The target is a plasmid-related protein from Bacillus, possibly a single domain of it: MTANKKKIVNKPTVVAKLPQIIIDTYNLTCTSNDVKMFPGFIKHVKKQHPGIYEKYSSHIKDIVEHPDYVGQNPKEPNSVELVKILNDHILIAIKLDPSGYLFLSTMFDLKNGPAKIQRRLNSGRLIAYKDLLS

The starting binder is a nanobody: QVQLQESGGGLVQPGGSLRLSCAASGSIKKIINMGWYRQAPGKQREQVATIKEDDETYYADSVKGRFTISRDNAKNTVYLQMNSLKPEDTAVYYCNALALLRSGFIRLSWGQGTQVTVSS

Backbone model:
Amino acid sequence: MTANKKKIVNKPTVVAKLPQIIIDTYNLTCTSNDVKMFPGFIKHVKKQHPGIYEKYSSHIKDIVEHPDYVGQNPKEPNSVELVKILNDHILIAIKLDPSGYLFLSTMFDLKNGPAKIQRRLNSGRLIAYKDLLS
Amino acid sequence: QVQLQESGGGLVQPGGSLRLSCAASGSIKKIINMGWYRQAPGKQREQVATIKEDDETYYADSVKGRFTISRDNAKNTVYLQMNSLKPEDTAVYYCNALALLRSGFIRLSWGQGTQVTVSS
């Protein structure tokens, strides 16, 4: 267990491709639509949102590529939020690194999901993804 | 594409009023929603008020009853009437717009911001 173990710990994997229409809508200046997952994302989600990574990690690609709602946290202008209704109301945040790659920032269940989604639709923070496709 | 131009910021005393304007220009077919956001020094940008295509409005709790958002669809312009201003309203105010372009694409655009300073 040598230098290879240290090198593997920092290596991201590509887990999804962010739809181009989302990139265009939110003016993300990325060099690729590949979405990277870093080991730090897994650690963050497990620590801050116990049980969520274990339950929904297999859904990450689907949530990113086929969300129900999309938007931007106004506090994070170089990012997008993707929401999918499964057993829970799962939000994935994706950020744009200054070097031009997209990466998973966080994943969690929206507390009081139906009410929070409706409030964010009313304020314009979220829109239905189908409305981008029309 | 879409350009947003904010105006109407300035220095005002507590209890005073200001009216901000944000004009959207470009190849716009329609505006889906527009909004005002603000960022005070050392703080994150926060939503202030938004208005949707159907005139449905939303206000942050901190501004309800004091601020009014409105729009002029013919000019693709949104306004923020700010009354009973307090020192905590001091911030750079940004407008944004989610617009359907004549090309058929939907785009979120942000303005450059206008400074509002409330001080005695």
């Amino acid at each position: 267990m040598t230098a290879n173990k240290k090198k593997i710990v920092n290596k991201p994997t590509v887990v999804a491709k962010l739809p181009q229409i989302i990139i265009d809508t939110y003016n993300l200046t990325c060099t690729s639509n590949d979405v990277k997952m870093f080991p730090g994302f897994i650690k963050h989600v497990k620590k801050q949102h116990p049980g969520i990574y274990e339950k929904y990690s297999s859904h990450i690609k689907d949530i990113v590529e086929h969300p129900d709602y999309v938007g931007q946290n106004p506090k994070e202008p170089n990012s997008v939020e993707l929401v999918k209704i499964l057993n829970d109301h799962i939000l994935i945040a994706i950020k744009l690194d200054p070097s031009g790659y997209l990466f998973l920032s966080t994943m969690f269940d929206l507390k009081n999901g139906p009410a929070k989604i409706q409030r964010r639709l009313n304020s314009g923070r979220l829109i239905a993804y189908k409305d981008l496709l029309s | 594409q879409v350009q947003l131009q904010e105006s109407g910021g300035g220095l005002v005393q507590p209890g005073g009023s200001l009216r901000l304007s944000c004009a959207a220009s470009g190849s716009i077919k329609k505006i889906i929603n527009m909004g005002w956001y603000r960022q005070a020094p050392g703080k994150q940008r926060e939503q202030v008020a938004t208005i949707k295509e159907d005139d449905e409005t939303y206000y942050a709790d901190s501004v309800k009853g004091r601020f009014t958002i409105s729009r002029d669809n013919a000019k693709n312009t949104v306004y923020l009437q700010m009354n009973s201003l307090k020192p905590e309203d001091t911030a750079v105010y940004y407008c944004n717009a989610l617009a359907l372009l004549r090309s058929g694409f939907i785009r979120l655009s942000w303005g450059q911001g206008t400074q509002v300073t409330v001080s005695s």

Residues are numbered sequentially along each chain, not by an antibody scheme. Every structure and outcome here is computed, and none rests on a measurement.

The site has three main patches. Target Leu121 to Gly124 meet the binder's CDR2 loop and nearby framework, target Pro74 and Lys75 lie against framework side chains, and target Asp24 to Asn27, together with the region around Leu132, meet CDR3. Each change is made to the binder, in the best design so far, which at first is the starting design.

Leu108Gln alters a CDR3 leucine that rests on target Tyr26 and shares a backbone-to-backbone hydrogen bond with Thr25. True or false: this variant is predicted to bind less tightly than the starting design?

Prediction: False; binding is roughly equal, and the change is not kept. The binder shifts, Gln108 finds no lasting contact, and binder Lys52 stops packing against target Asn122. These losses do not explain the even result.

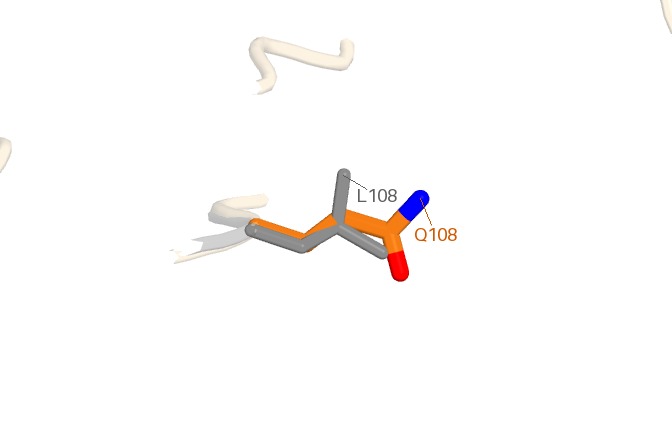
Leu108Gln, with the old binder laid onto the new pose, shows the old side chain in gray and the new in orange, while target residues, blue in other close-ups, are too distant to appear. Here and below, any dashes link polar atoms that lie close in one sampled model; the discussion ignores those that don't recur across predictions.

Tyr58Asn replaces a CDR2 ring that lies against target Arg119 and Ser123. How would you characterise the binding outcome?

Prediction: Modelled binding is impaired, so tyrosine stays. The variant cannot be placed reliably on the target. A small amide probably cannot supply the ring's broad packing surface.

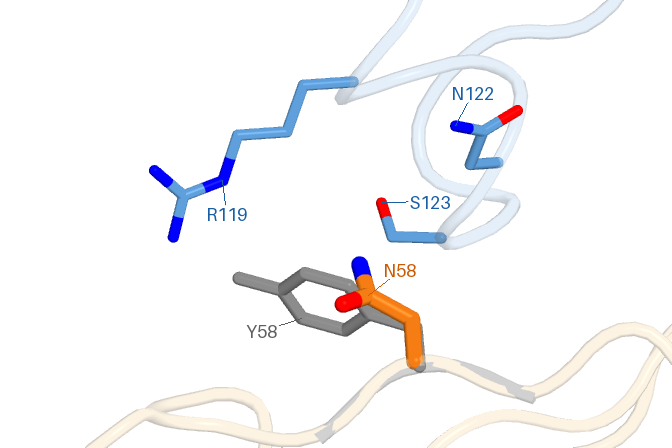
Tyr58Asn is shown with target Arg119, Asn122 and Ser123, the variant laid onto the earlier pose.

Asn33Ile alters a CDR1 residue that only grazes target Gly124. Does it sacrifice binding strength?

Prediction: No, computed strength improves, and the change is carried forward. Isoleucine touches Gly124 just as lightly, so the contacts do not explain the gain. A nonpolar, beta-branched side chain may steady the binder's own structure here.

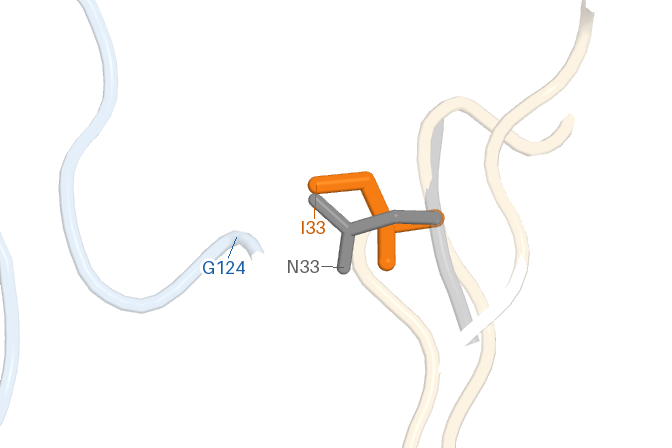
Asn33Ile is shown beside target Gly124.

Leu108Ile swaps in an isomer where leucine packs against target Tyr26 and now hydrogen-bonds through its backbone to Thr25 and Asn27. What consequence do you predict for target engagement?

Prediction: Probably far weaker engagement, so leucine stays. No dependable binding arrangement emerges. Since glutamine is tolerated, the trouble may be isoleucine's branch next to the backbone, which could disturb the main-chain pairing.

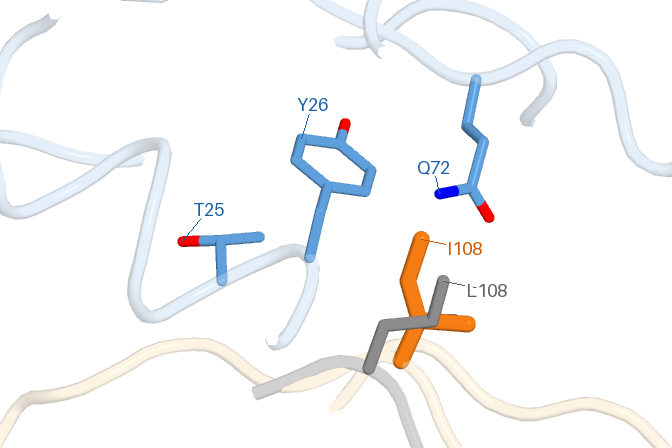
Leu108Ile is shown with target Thr25, Tyr26 and Gln72.

Arg107Ser shortens a CDR3 residue that currently hydrogen-bonds to the backbone of target Asp24. Would it likely compromise the binder's hold?

Prediction: Yes, the expected hold is much weaker, and the change is dropped. The binder's placement becomes uncertain. Serine is probably too small to cover this edge of the site and may leave the loop more flexible.

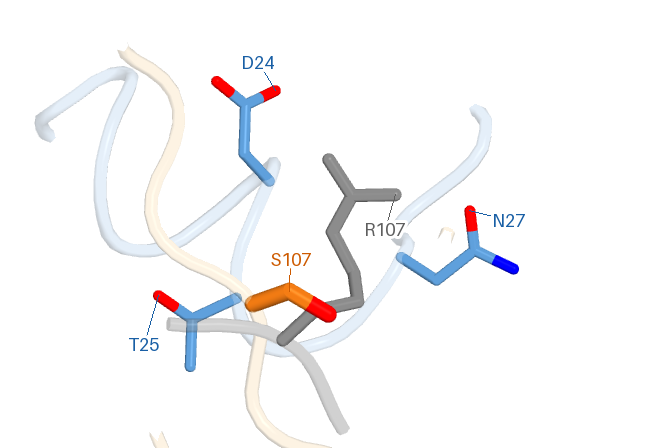
Arg107Ser is shown with target Asp24, Thr25 and Asn27.

Lys52Ile replaces a CDR2 lysine that hydrogen-bonds to the backbone of target Leu121 and leans on Asn122. True or false: the variant is predicted to bind less tightly than the best design so far?

Prediction: True, and by a wide margin, so lysine stays. No trustworthy pose is found. Lysine's long chain and charged tip likely suit an exposed carbonyl near a helix end, to which isoleucine's side chain cannot donate a hydrogen bond.

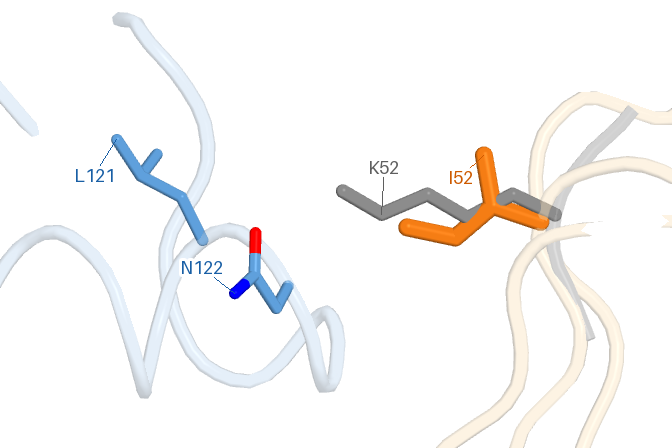
Lys52Ile is shown with target Leu121 and Asn122, the variant laid onto the earlier pose.

Leu100Arg alters a CDR3 residue with no consistent target contact. How would you describe its effect on binding?

Prediction: Modelled binding improves, and the change joins Asn33Ile. Arg100 hydrogen-bonds to the backbone of target Asp131 and Ser134. Its length and donor-rich guanidinium group probably bring the end of the target chain within reach.

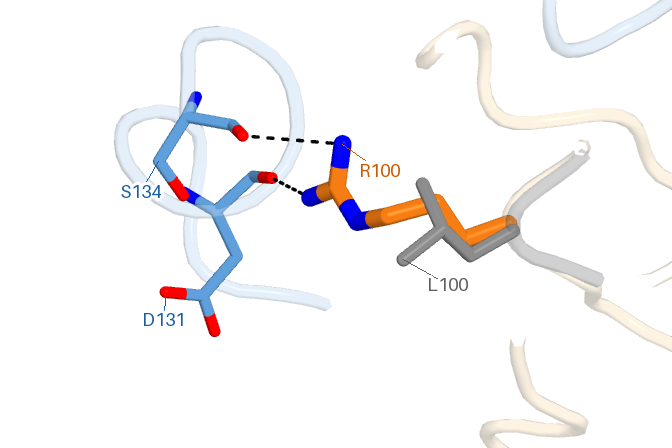
Leu100Arg is shown with target Asp131 and Ser134.

Thr50Asn replaces a CDR2 threonine that sits against target Ser123 and hydrogen-bonds to its backbone. Does this cost binding strength?

Prediction: Yes, computed strength falls, and threonine stays. Asparagine keeps the same contacts, and binder Gln47 even gains packing against Ser123, so the contacts leave the loss unexplained. Threonine may simply fit the local backbone better.

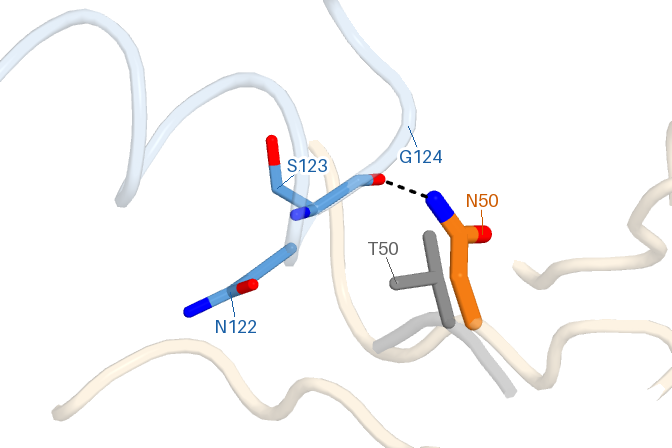
Thr50Asn is shown with target Asn122, Ser123 and Gly124.

Ile106Val trims a CDR3 residue that packs against target Leu132 and hydrogen-bonds through its backbone to Thr25. What do you expect for target engagement?

Prediction: Probably stronger engagement, and valine is carried forward. It makes the same contacts, so they offer no clear cause. The smaller branched side chain may sit more comfortably against Leu132.

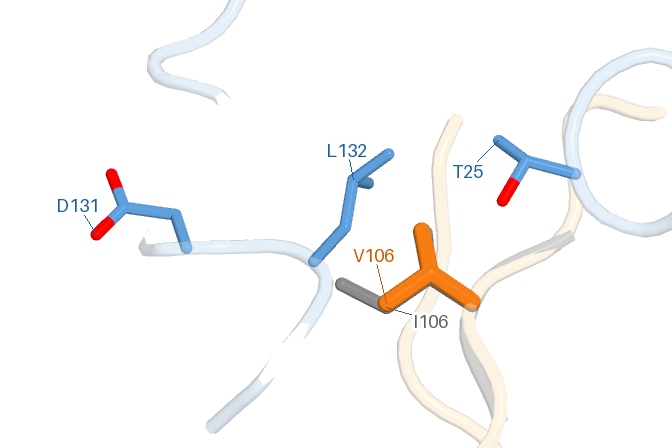
Ile106Val is shown with target Thr25, Asp131 and Leu132.

Leu108Gln returns in the updated binder, where leucine still rests on target Tyr26 and bonds through its backbone to Thr25 and Asn27. Would it likely loosen the hold?

Prediction: Unlikely; the modelled hold stays about the same, and leucine is retained. Glutamine preserves those contacts and adds a hydrogen bond to target Gln72. That bond may only repay the cost of taking a polar group out of water.

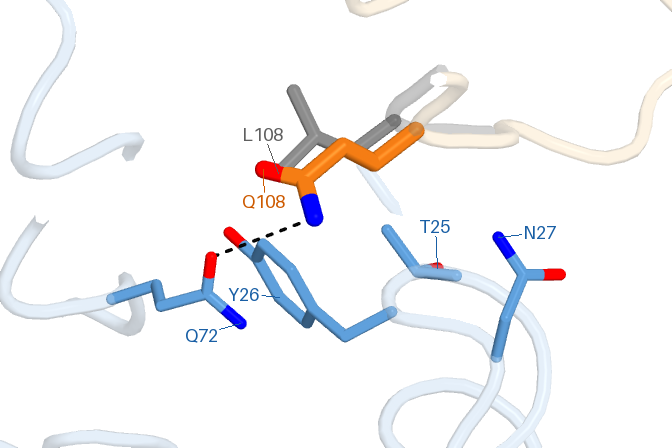
Leu108Gln is shown with target Thr25, Tyr26, Asn27 and Gln72.

Arg100Asn replaces the arginine bonded to the backbone of target Asp131 and Ser134. True or false: this variant is expected to bind less tightly than the best design so far?

Prediction: True, predicted binding is weaker, so arginine stays. Asn100 makes no stable contact with the target. It can donate hydrogen bonds but is probably too short to span the gap.

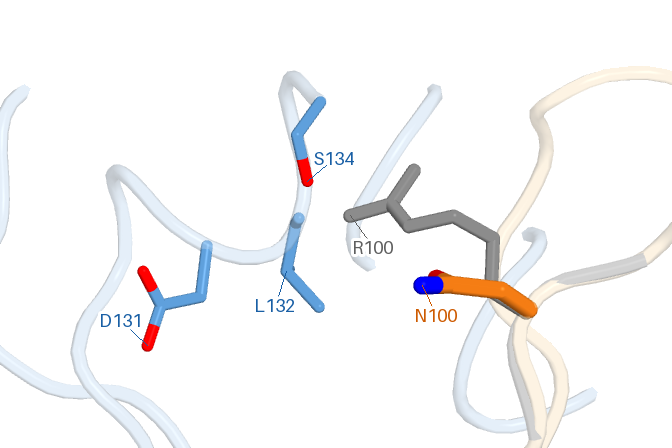
Arg100Asn is shown with target Asp131, Leu132 and Ser134.

Arg107Tyr puts a ring where arginine now packs against target Asp24. How would you characterise the result for binding?

Prediction: Computed binding is impaired, and the change is set aside. Tyrosine only brushes target Asp24, Thr25 and Asn27. Its rigid ring may be unable to settle against this surface.

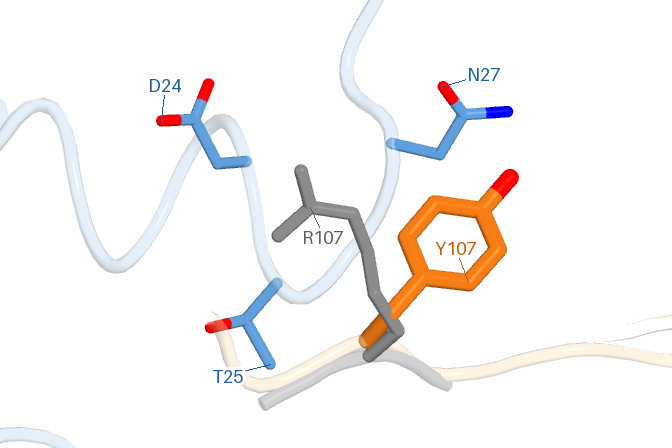
Arg107Tyr is shown with target Asp24, Thr25 and Asn27.

Lys52Leu exchanges the lysine that bonds to the backbone of target Leu121 and rests against Asn122. Does it sacrifice binding strength?

Prediction: Yes, predicted strength drops, and lysine stays. The binder adopts a different pose, with Leu52 against target Pro74 and Arg125. This suggests that lysine's amine helps set the binder's orientation.

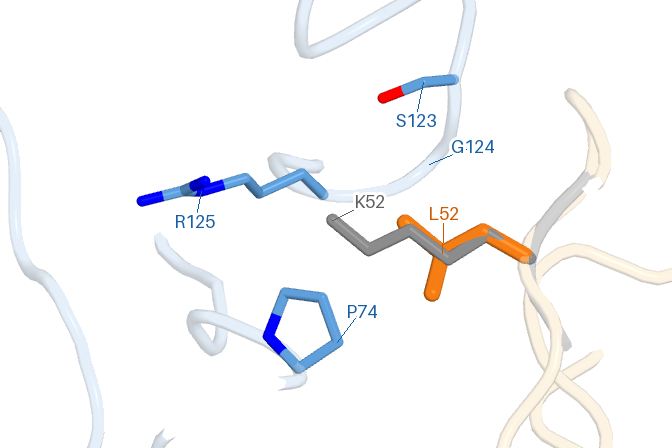
Lys52Leu is shown with target Pro74, Ser123, Gly124 and Arg125, the old binder laid onto the new pose.

Arg107Ile places a branched, nonpolar residue where arginine lies against target Asp24. What consequence do you predict for engagement?

Prediction: Probably no real change, and arginine is retained. Isoleucine makes only glancing contact with target Asp24, Thr25 and Asn27, as tyrosine does, so contacts do not separate the two. Positive charge appears dispensable, and isoleucine may support the loop's shape in a way serine and tyrosine do not.

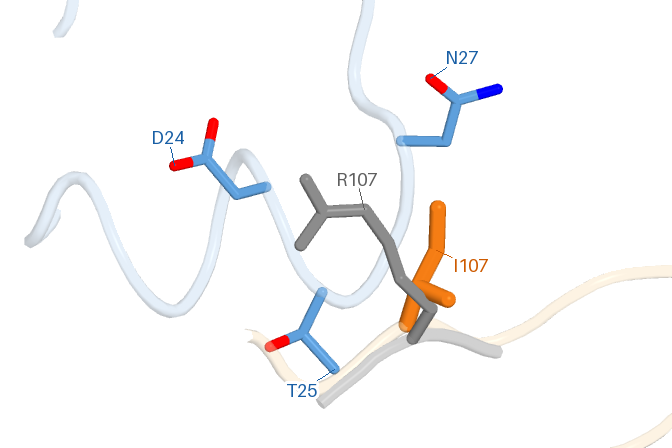
Arg107Ile is shown with target Asp24, Thr25 and Asn27.

Val106Ala shrinks the residue that packs against target Leu132 and bonds through its backbone to Thr25. Would it likely compromise the hold?

Prediction: Yes, the modelled hold weakens, so valine stays. Alanine keeps the Thr25 bond but loses the Leu132 packing, and binder Leu108 loses its backbone bond to target Asn27. Valine seems large enough to reach Leu132 without isoleucine's extra bulk.

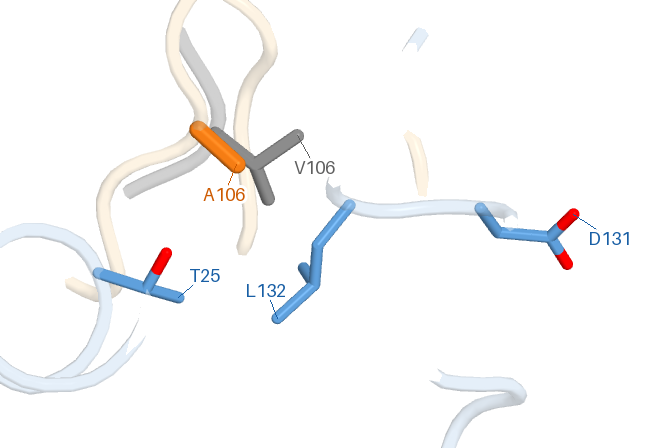
Val106Ala is shown with target Thr25, Asp131 and Leu132.

Arg100His substitutes an imidazole for the side chain that bonds to the backbone of target Asp131 and Ser134. True or false: predicted binding is less tight than in the best design so far?

Prediction: True, and the change is not kept. Histidine merely skims Asp131. Like asparagine and leucine, it probably lacks arginine's reach.

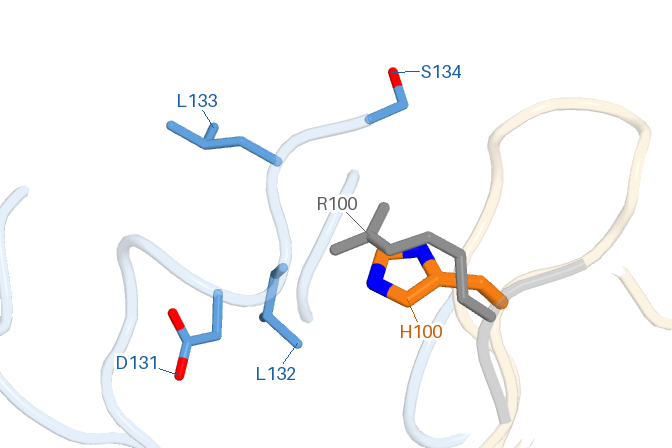
Arg100His is shown with target Asp131, Leu132, Leu133 and Ser134.

Tyr58Thr replaces the ring that now rests on target Ser123. How would you characterise the binding outcome?

Prediction: Modelled binding is severely impaired, so tyrosine stays. Thr58 has no persistent contact, and the binder shifts. Binder Tyr37 moves from target Pro74 to Ser123 and Gly124, binder Gln44 leaves target Lys75, and binder Arg45 replaces Gln47 in bonding to the Ser123 backbone. Taken with the asparagine result, this suggests the ring braces the wider interface.

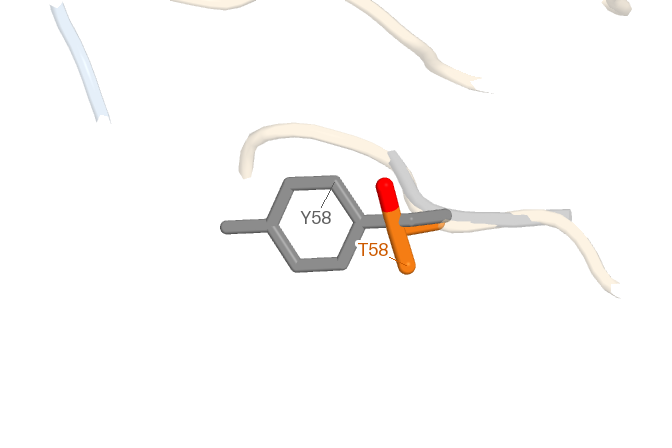
Tyr58Thr is shown with the old binder laid onto the new pose and no target residue near enough to draw.

Lys52Tyr puts a phenol where lysine bonds to the backbone of target Leu121 and packs against Asn122. Does it give up binding strength?

Prediction: Yes, computed strength declines, and lysine stays. The binder sits differently, with Tyr52 hydrogen-bonding to target Gln72 and lying against Pro74. As with leucine, new contacts apparently do not make up for lysine's hold on the helix end.

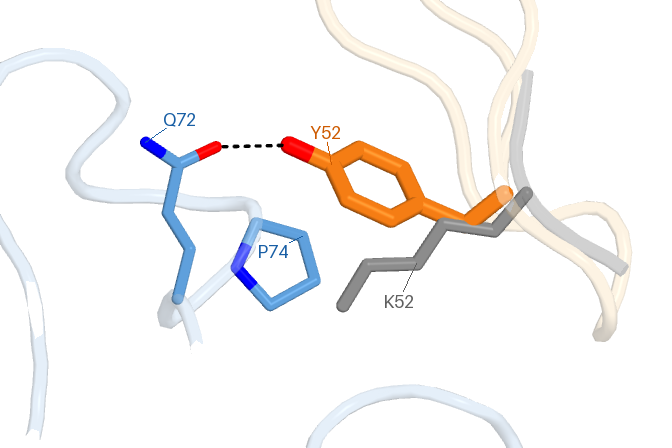
Lys52Tyr is shown with target Gln72 and Pro74, the old binder laid onto the new pose.

The best design overall is Asn33Ile+Leu100Arg+Ile106Val. It is predicted to bind far better than the starting design, with moderate confidence in the modelled interface.

Its sequence is: QVQLQESGGGLVQPGGSLRLSCAASGSIKKIIIMGWYRQAPGKQREQVATIKEDDETYYADSVKGRFTISRDNAKNTVYLQMNSLKPEDTAVYYCNALARLRSGFVRLSWGQGTQVTVSS

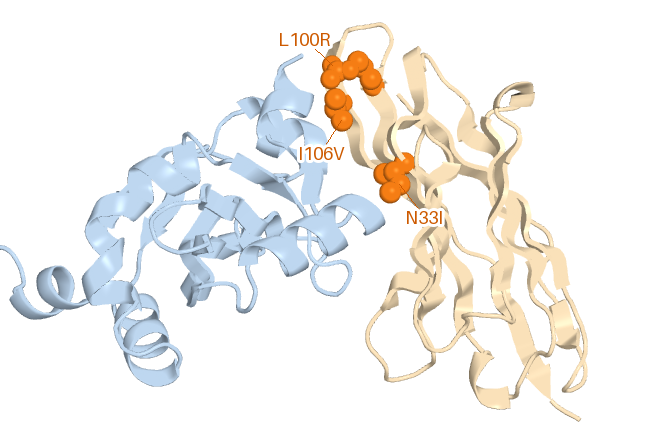
The final complex shows the target in pale blue and the binder in pale orange, with the side chains of Asn33Ile+Leu100Arg+Ile106Val as orange spheres.

The predictions favor a binder that hydrogen-bonds to this target's exposed backbone. Long, positively charged donors do best at binder positions 52 and 100, with lysine reaching target Leu121 and arginine reaching Asp131 and Ser134. Around target Ser123, they favor threonine at binder position 50 and tyrosine's ring at 58. Framework Gln47 also bonds there, while binder Tyr37, Gln44 and Arg45 meet the target's Pro74 and Lys75 patch, though no change tests these framework residues.

In CDR3, the predictions favor a compact valine at 106 against target Leu132, arginine or isoleucine at 107, and leucine or glutamine at 108, where the backbone pairs with target Thr25. Isoleucine is preferred to asparagine at binder position 33 despite scant contact. They argue against nonpolar or aromatic replacements at 52, shorter side chains at 100, small residues at 58, asparagine at 50, alanine at 106, serine or tyrosine at 107, and beta-branched isoleucine at 108.